Q: What surface of the target does the binder cover?

A: A mostly helical face of a Complex 1 LYR protein domain-containing protein from Eumetazoa, where nonpolar side chains lie among lysines and arginine. The 88-residue minibinder meets it with helices 3 and 4. Structures and outcomes alike are computed, not measured: each effect reflects how a model rates the interface.

Q: Here is the target: MSNSTASQVLKLYRQMMKAGSQFPIYSYRAYALRRIKDAFKENKTVTDPDVINQLISKANHNLEIIKRQVALGHVYHHPKLIIETLPNQKKP

And the starting binder, our first baseline: SSEIIRLMKREGVKILKKAFKMSKKEAEAYAKEEVDIVAKQFGLSEEDAKFFFEVLEVALDEYFENGASKEEAEEIFEFFLDILENYQ

Predicted structure:
């Protein structure tokens, strides 16, 4: 059980970093990768399994949005809000 | 299980410091071989050994592919072991 949760977090990190690295616009790619890393670092102290499961579910949803935005590449709007739904939204 | 985490941190940092001196392919092969040795020597479960290697892979990717310094890659490695420890 314990390794299963940590393994899910690790797998999610790898998937988000891979998807974020595929952004075609450099400034968005660098920003997205930094925000992903920060979100996971901010959550290393979260210990409640129910909170972690909710974060994993939300991160999977955001991963699908990132993948769609990468596929659309240059279409319209900045993807900034996707990664701000992670627990890294500490801006008071 | 805190003892196992400390062991993986100690051995993993040793592996990374040597692996950073290799090419990425060599580093990944080296890390895999060393994880197998550490797992047998210290009786790591298959699950723990798999996670140990996967976190080493992430750290190597950060160093070789994503521009991380050696110190940053070690921090990422230790970070995911901290996550494992926190969810015990």
């Amino acid at each position: 059980m314990s390794n299963s949760t940590a393994s899910q977090v690790l797998k999610l990190y790898r998937q988000m970093m891979k998807a974020g690295s595929q952004f075609p616009i450099y400034s968005y790619r660098a920003y997205a990768l930094r925000r992903i890393k920060d979100a996971f670092k901010e959550n290393k102290t979260v210990t409640d399994p129910d909170v972690i499961n909710q974060l994993i579910s939300k991160a999977n949803h955001n991963l699908e949005i990132i993948k769609r935005q990468v596929a659309l590449g240059h279409v319209y709007h900045h993807p900034k809000l996707i990664i701000e739904t992670l627990p890294n939204q500490k801006k008071p | 299980s805190s003892e196992i985490i400390r062991l993986m941190k100690r051995e993993g940092v040793k592996i990374l410091k040597k692996a950073f001196k290799m090419s990425k392919k060599e580093a990944e092969a080296y890390a895999k071989e060393e994880v197998d040795i550490v797992a047998k020597q210290f009786g790591l479960s298959e699950e723990d050994a798999k996670f140990f290697f996967e976190v080493l892979e992430v750290a190597l990717d950060e160093y070789f592919e994503n521009g991380a310094s050696k110190e940053e890659a070690e921090e990422i490695f230790e970070f995911f072991l901290d996550i494992l420890e926190n969810y015990q």

What does E47D+E57D+F80Y do?

A: On helix 3, Glu47 touches target Asn3 and Glu57 pairs with target Arg14; on helix 4, Phe80 rests against target Val9, Leu10 and Tyr13. Predicted binding is greatly reduced, with no reliable pose. Burying tyrosine's hydroxyl may be costly, though the shorter acids could also matter.

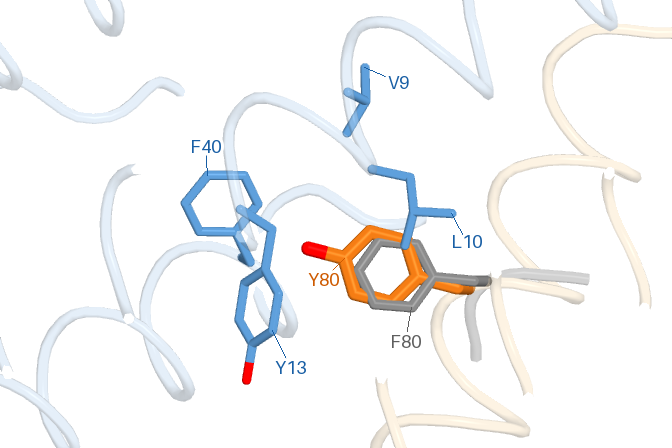
F80Y, with the old side chain gray, the new one orange, and target Val9, Leu10, Tyr13 and Phe40 blue. In every panel, a dashed line is a polar contact in that particular model; the discussion ignores those that don't recur across predictions.

Q: And F79L?

A: Phe79, on helix 4, lies against target Phe40, Lys41 and Lys44. This design far outperforms the start in silico and becomes the baseline. Leucine keeps those partners, while binder Ile76, Phe80 and Tyr87 gain target Lys37, Phe40 and Val9 respectively, and binder Ile83 leaves target Ala6. A smaller side chain probably lets the helix settle better.

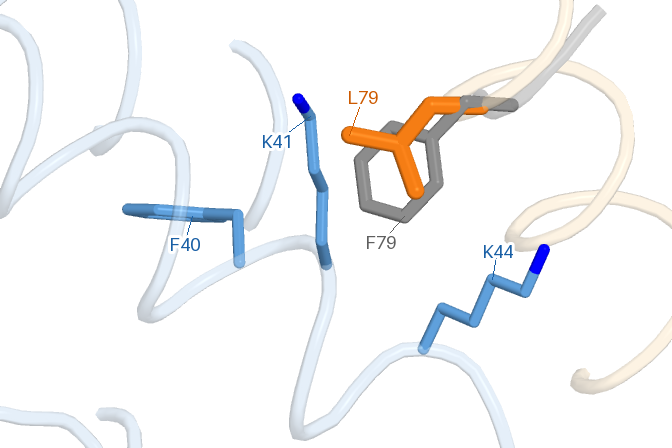
F79L beside target Phe40, Lys41 and Lys44.

Q: What about I83P?

A: Ile83 touches target Lys44. Proline is predicted to destabilize the complex severely, leaving its placement uncertain. Lacking a backbone amide hydrogen, it likely disrupts helix 4.

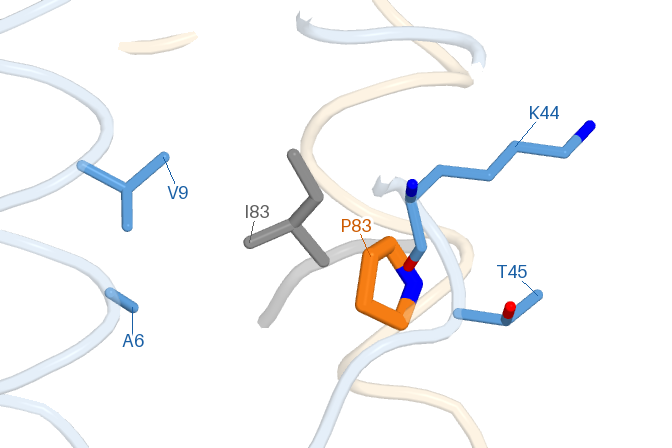
I83P near target Ala6, Val9 and Lys44.

Q: How does F51Y+E62D+N66Y fare?

A: Along helix 3, Phe51 covers target Ala6, Ser7 and Leu10, Glu62 bonds with target Tyr13 and Lys37, and Asn66 touches target Leu33. Predicted binding is improved, making this the baseline. Tyr51 keeps the same partners, Asp62 retains Tyr13 but loses the Lys37 salt bridge, and Tyr66 reaches target Met17 and Ser21. That new packing may help, but its effect isn't isolated.

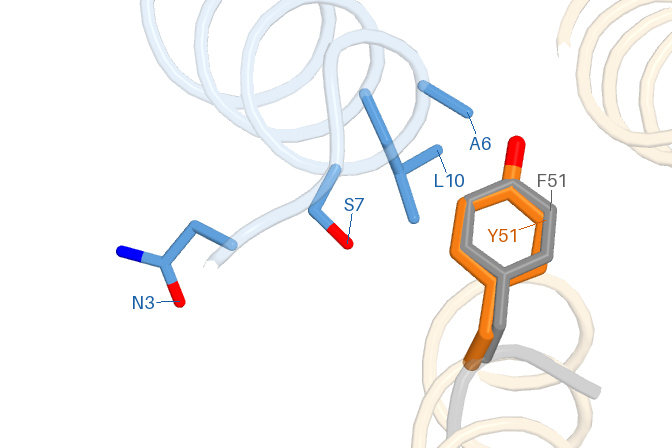
F51Y beside target Ala6, Ser7 and Leu10.

Q: And E54Y+E57D+L79Q?

A: Glu54, on helix 3, grazes target Leu10 and Arg14, Glu57 pairs with that arginine, and Leu79 meets target Phe40, Lys41 and Lys44. The design underperforms badly in silico. Asp57 keeps its salt bridge, but the binder shifts, and both Gln79 and Phe80 lose target Phe40. Glutamine may be too polar beside that ring.

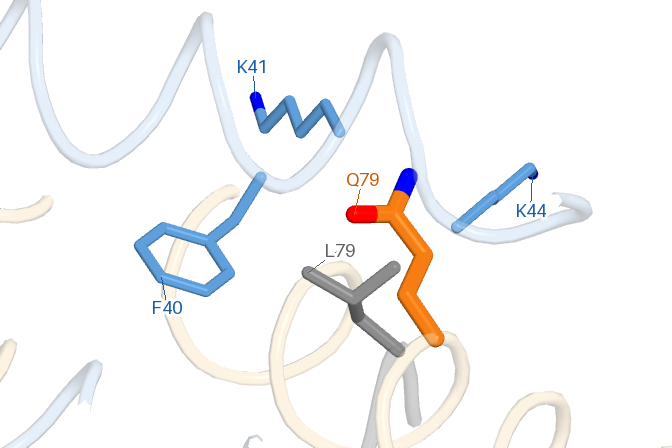
L79Q with target Phe40, Lys41 and Lys44.

Q: What happens with Y51R+F80D+Y87Q?

A: Tyr51 and Phe80 flank target Leu10, while Tyr87, on helix 4, touches target Thr5, Ala6 and Ile52. These changes are predicted to weaken binding greatly, and no dependable pose emerges. Replacing three rings with charged or polar groups probably strips away nonpolar packing.

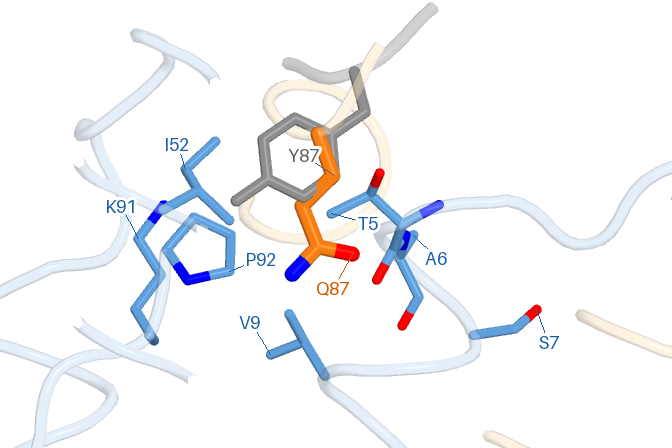
Y87Q laid onto the earlier design's pose, near target Thr5, Ala6 and Ile52.

Q: And D62W alone?

A: Asp62 hydrogen-bonds to target Tyr13. Predicted binding is sharply reduced, with no trustworthy arrangement. Tryptophan cannot accept that bond as a carboxylate does, and may be too bulky.

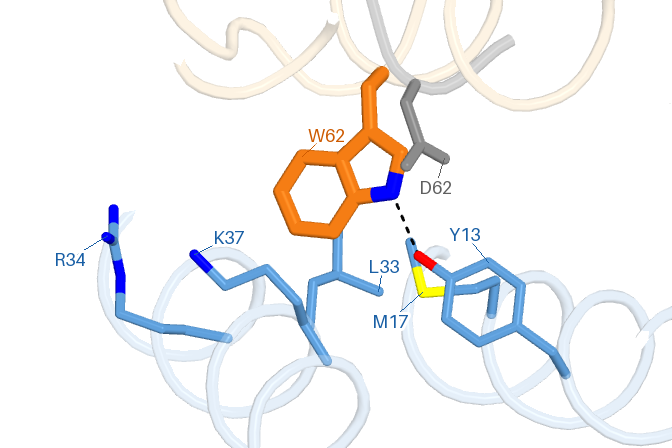
D62W among target Tyr13, Met17, Leu33 and Lys37.

Q: What about E57L+I76L+N86M?

A: Glu57 pairs with target Arg14; on helix 4, Ile76 touches target Tyr13 and Lys37, and Asn86 hydrogen-bonds to the target backbone at Lys44. The design is predicted to destabilize the complex substantially. Leu57 has no lasting partner, Leu76 trades Tyr13 for target Lys41, and Met86 touches target Thr45 and Thr47. Binder Asp82 also loses its Lys44 salt bridge, so missing polar bonds are a plausible cause.

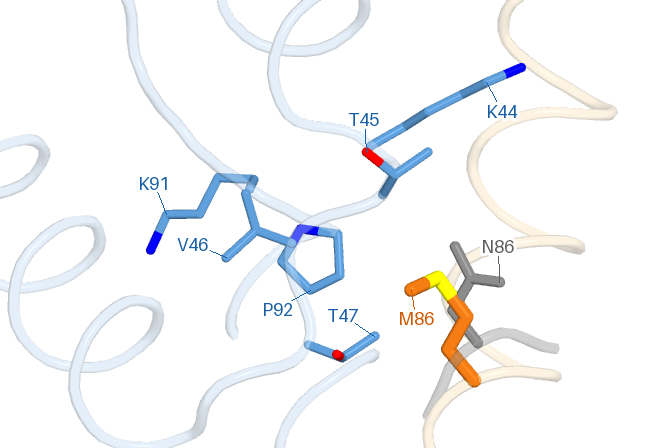
N86M beside target Lys44, Thr45 and Thr47.

Q: How does E57Q+I76E+L79F compare?

A: Glu57 pairs with target Arg14, while Ile76 and Leu79 cover the patch around target Tyr13 and Phe40. It underperforms the baseline in silico. Gln57 only brushes Arg14, Glu76 pairs with target Lys41, and Phe79 keeps leucine's partners. The new salt bridge apparently cannot offset the lost one and the altered packing.

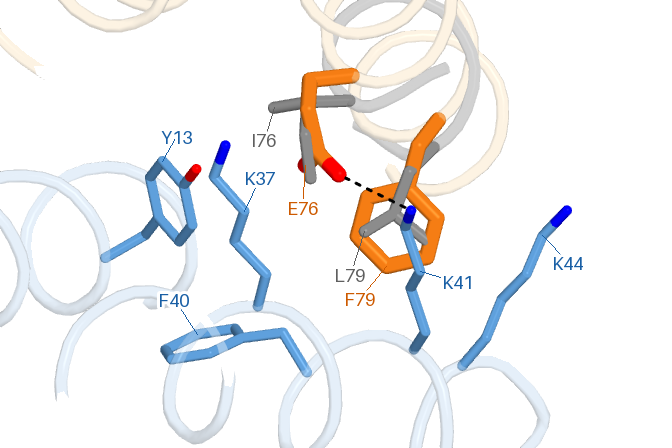
I76E+L79F near target Tyr13, Lys37, Phe40 and Lys41.

Q: And D62M+Y66M+F80L?

A: Asp62 bonds to target Tyr13, Tyr66 covers target Met17 and Ser21, and Phe80 meets target Val9, Leu10, Tyr13 and Phe40. Predicted binding is far lower, and the pose is unresolved. Nonpolar character alone may not replace two rings and a hydrogen bond.

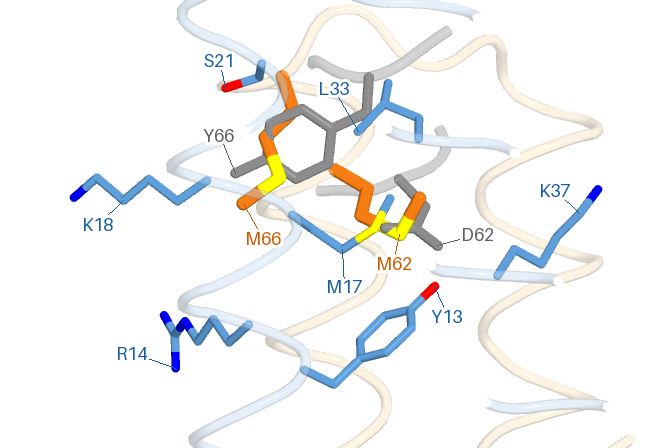
D62M+Y66M near target Tyr13, Met17 and Ser21.

Q: What does E47M+I76G+F80T do?

A: Glu47 skims target Ser2 and Ser4, while Ile76 and Phe80 both lean on target Tyr13. This design is predicted to weaken binding drastically and cannot be placed reliably. The smaller residues likely hollow out the interface, and glycine may loosen the helix.

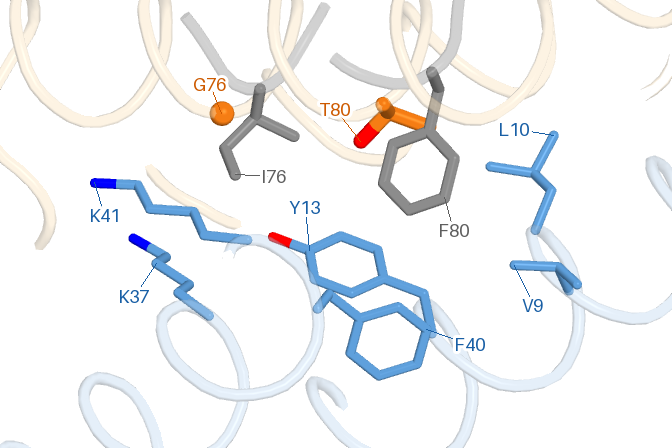
I76G+F80T facing target Leu10, Tyr13, Lys37 and Phe40.

Q: And F20P+D62E+Y87L?

A: Phe20, on helix 1, has no consistent target partner; Asp62 bonds to target Tyr13, and Tyr87 touches target Thr5, Ala6 and Ile52. The design outperforms the baseline in silico and replaces it. Pro20 stays clear of the target, and Leu87 keeps Thr5 and Ala6. The longer Glu62 reaches both Tyr13 and target Lys37, a possible but unisolated reason for the gain.

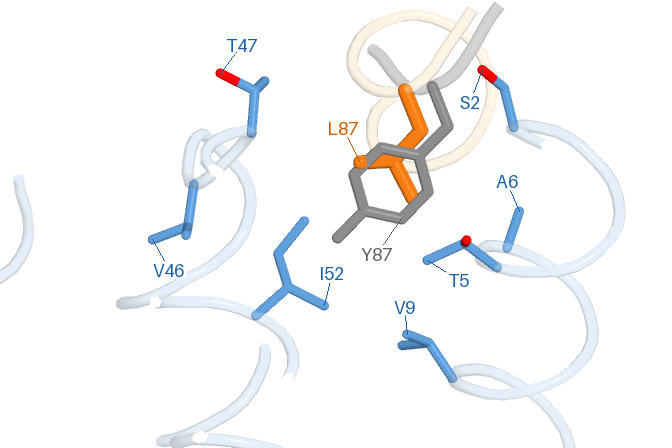
Y87L beside target Thr5, Ala6 and Ile52.

Q: What about I83Q+L87Q+Q88N?

A: Ile83 touches target Lys44, Leu87 covers target Thr5 and Ala6, and the terminal Gln88 hydrogen-bonds to target Asn3. Predicted binding is greatly reduced. Gln83 and Gln87 bond to the target's Lys44 backbone and Ser4, but Asn88 disengages and neighboring contacts disappear. The new hydrogen bonds seem a poor exchange for nonpolar packing.

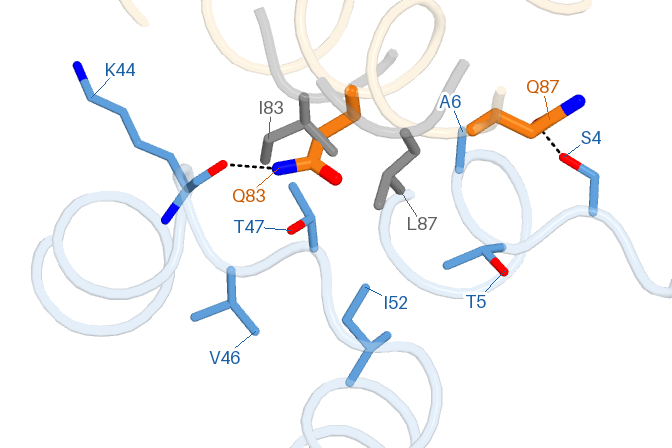
I83Q+L87Q near target Ser4, Thr5, Ala6 and Lys44.

Q: How about E62M+I83Q+N86D?

A: Glu62 links target Tyr13 and Lys37, while Ile83 and Asn86 hold target Lys44. It underperforms by a wide margin in silico. Met62 rests on target Tyr13 and Met17, Gln83 makes only glancing contacts, and Asp86 touches target Thr47. Losing polar bonds on both helices probably contributes.

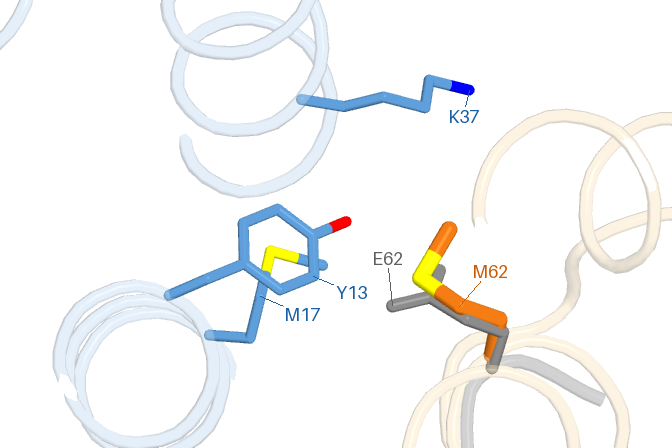
E62M with target Tyr13, Met17 and Lys37.

Q: And E62S+F80V+I83K?

A: Glu62 and Phe80 both engage target Tyr13, and Ile83 meets target Lys44. The changes are predicted to destabilize the complex heavily, with no credible pose. Serine and valine may be too short, and the new lysine may repel Lys44.

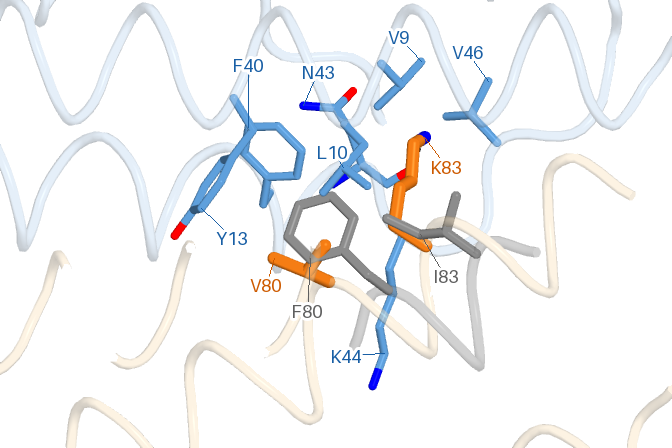
F80V+I83K near target Leu10, Tyr13, Phe40 and Lys44.

Q: What happens with Y66Q+N86I+L87Y?

A: Tyr66 covers target Met17 and Ser21, Asn86 bonds to target Lys44, and Leu87 touches target Thr5 and Ala6. Predicted binding is reduced steeply. Tyr87 adds contacts with target Asn3, Val46 and Ile52, but Gln66 and Ile86 merely skim the surface. Those losses may outweigh the additions.

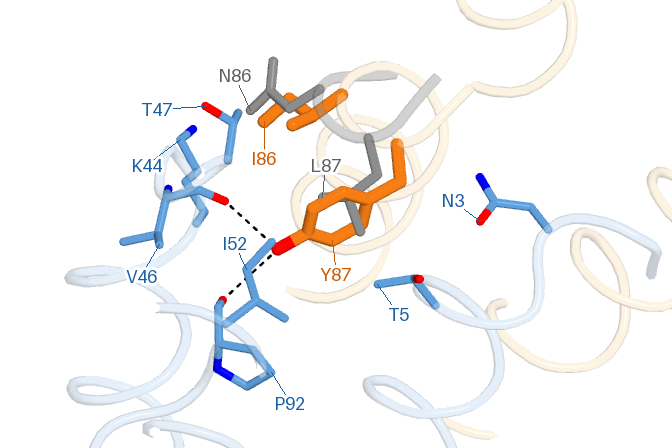
N86I+L87Y near target Asn3, Lys44, Val46 and Ile52.

Q: And E54M+E75F+F80R?

A: Glu54 grazes target Leu10 and Arg14, Glu75 on helix 4 pairs with target Lys41, and Phe80 sits among target Leu10, Tyr13 and Phe40. The design underperforms severely in silico, its pose uncertain. A charge in that nonpolar patch is a likely problem, as is removing the salt bridge.

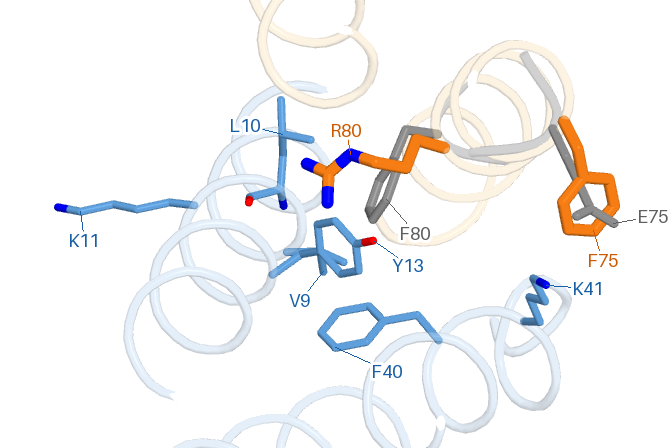
E75F+F80R laid onto the earlier design's pose, near target Leu10, Tyr13, Phe40 and Lys41.

Q: Which design ranks best overall?

A: The one carrying F20P+F51Y+N66Y+F79L+Y87L, with predicted binding far above the start: SSEIIRLMKREGVKILKKAPKMSKKEAEAYAKEEVDIVAKQFGLSEEDAKYFFEVLEVALDEYFEYGASKEEAEEIFELFLDILENLQ

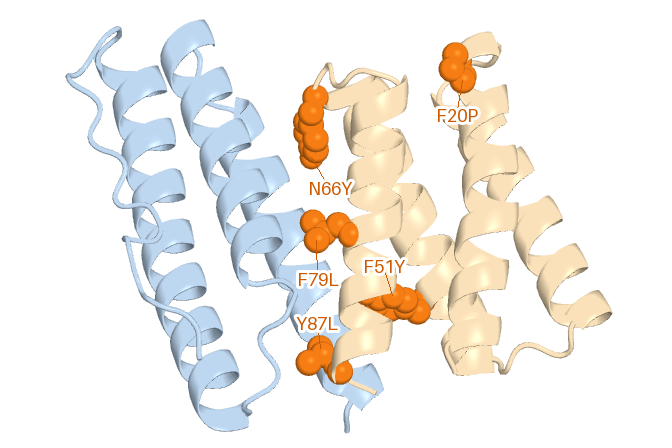
The whole final complex, target pale blue and binder pale orange, with side chains that differ from the start as orange spheres.

Q: What does this target want from a binder?

A: The predictions favor a nonpolar center: binder Phe80 against target Leu10, Tyr13 and Phe40, flanked by Ile76, Ile83 and Leu79, the only change shown to help on its own. Tyrosines at binder positions 51 and 66 and leucine at 87 extend the packing.

Around that center, they favor acids facing the target's positive charges: Glu57 toward Arg14, Glu75 toward Lys41, Asp82 toward Lys44, and Glu62 toward Lys37 and Tyr13, though aspartate is tolerated at 62. Binder Asn86 adds a hydrogen bond to the target backbone.

They disfavor proline at 83 and tryptophan at 62. Designs that replace Phe80 or put polar residues at 76, 79 or 83 also consistently underperform, although those changes always come with others.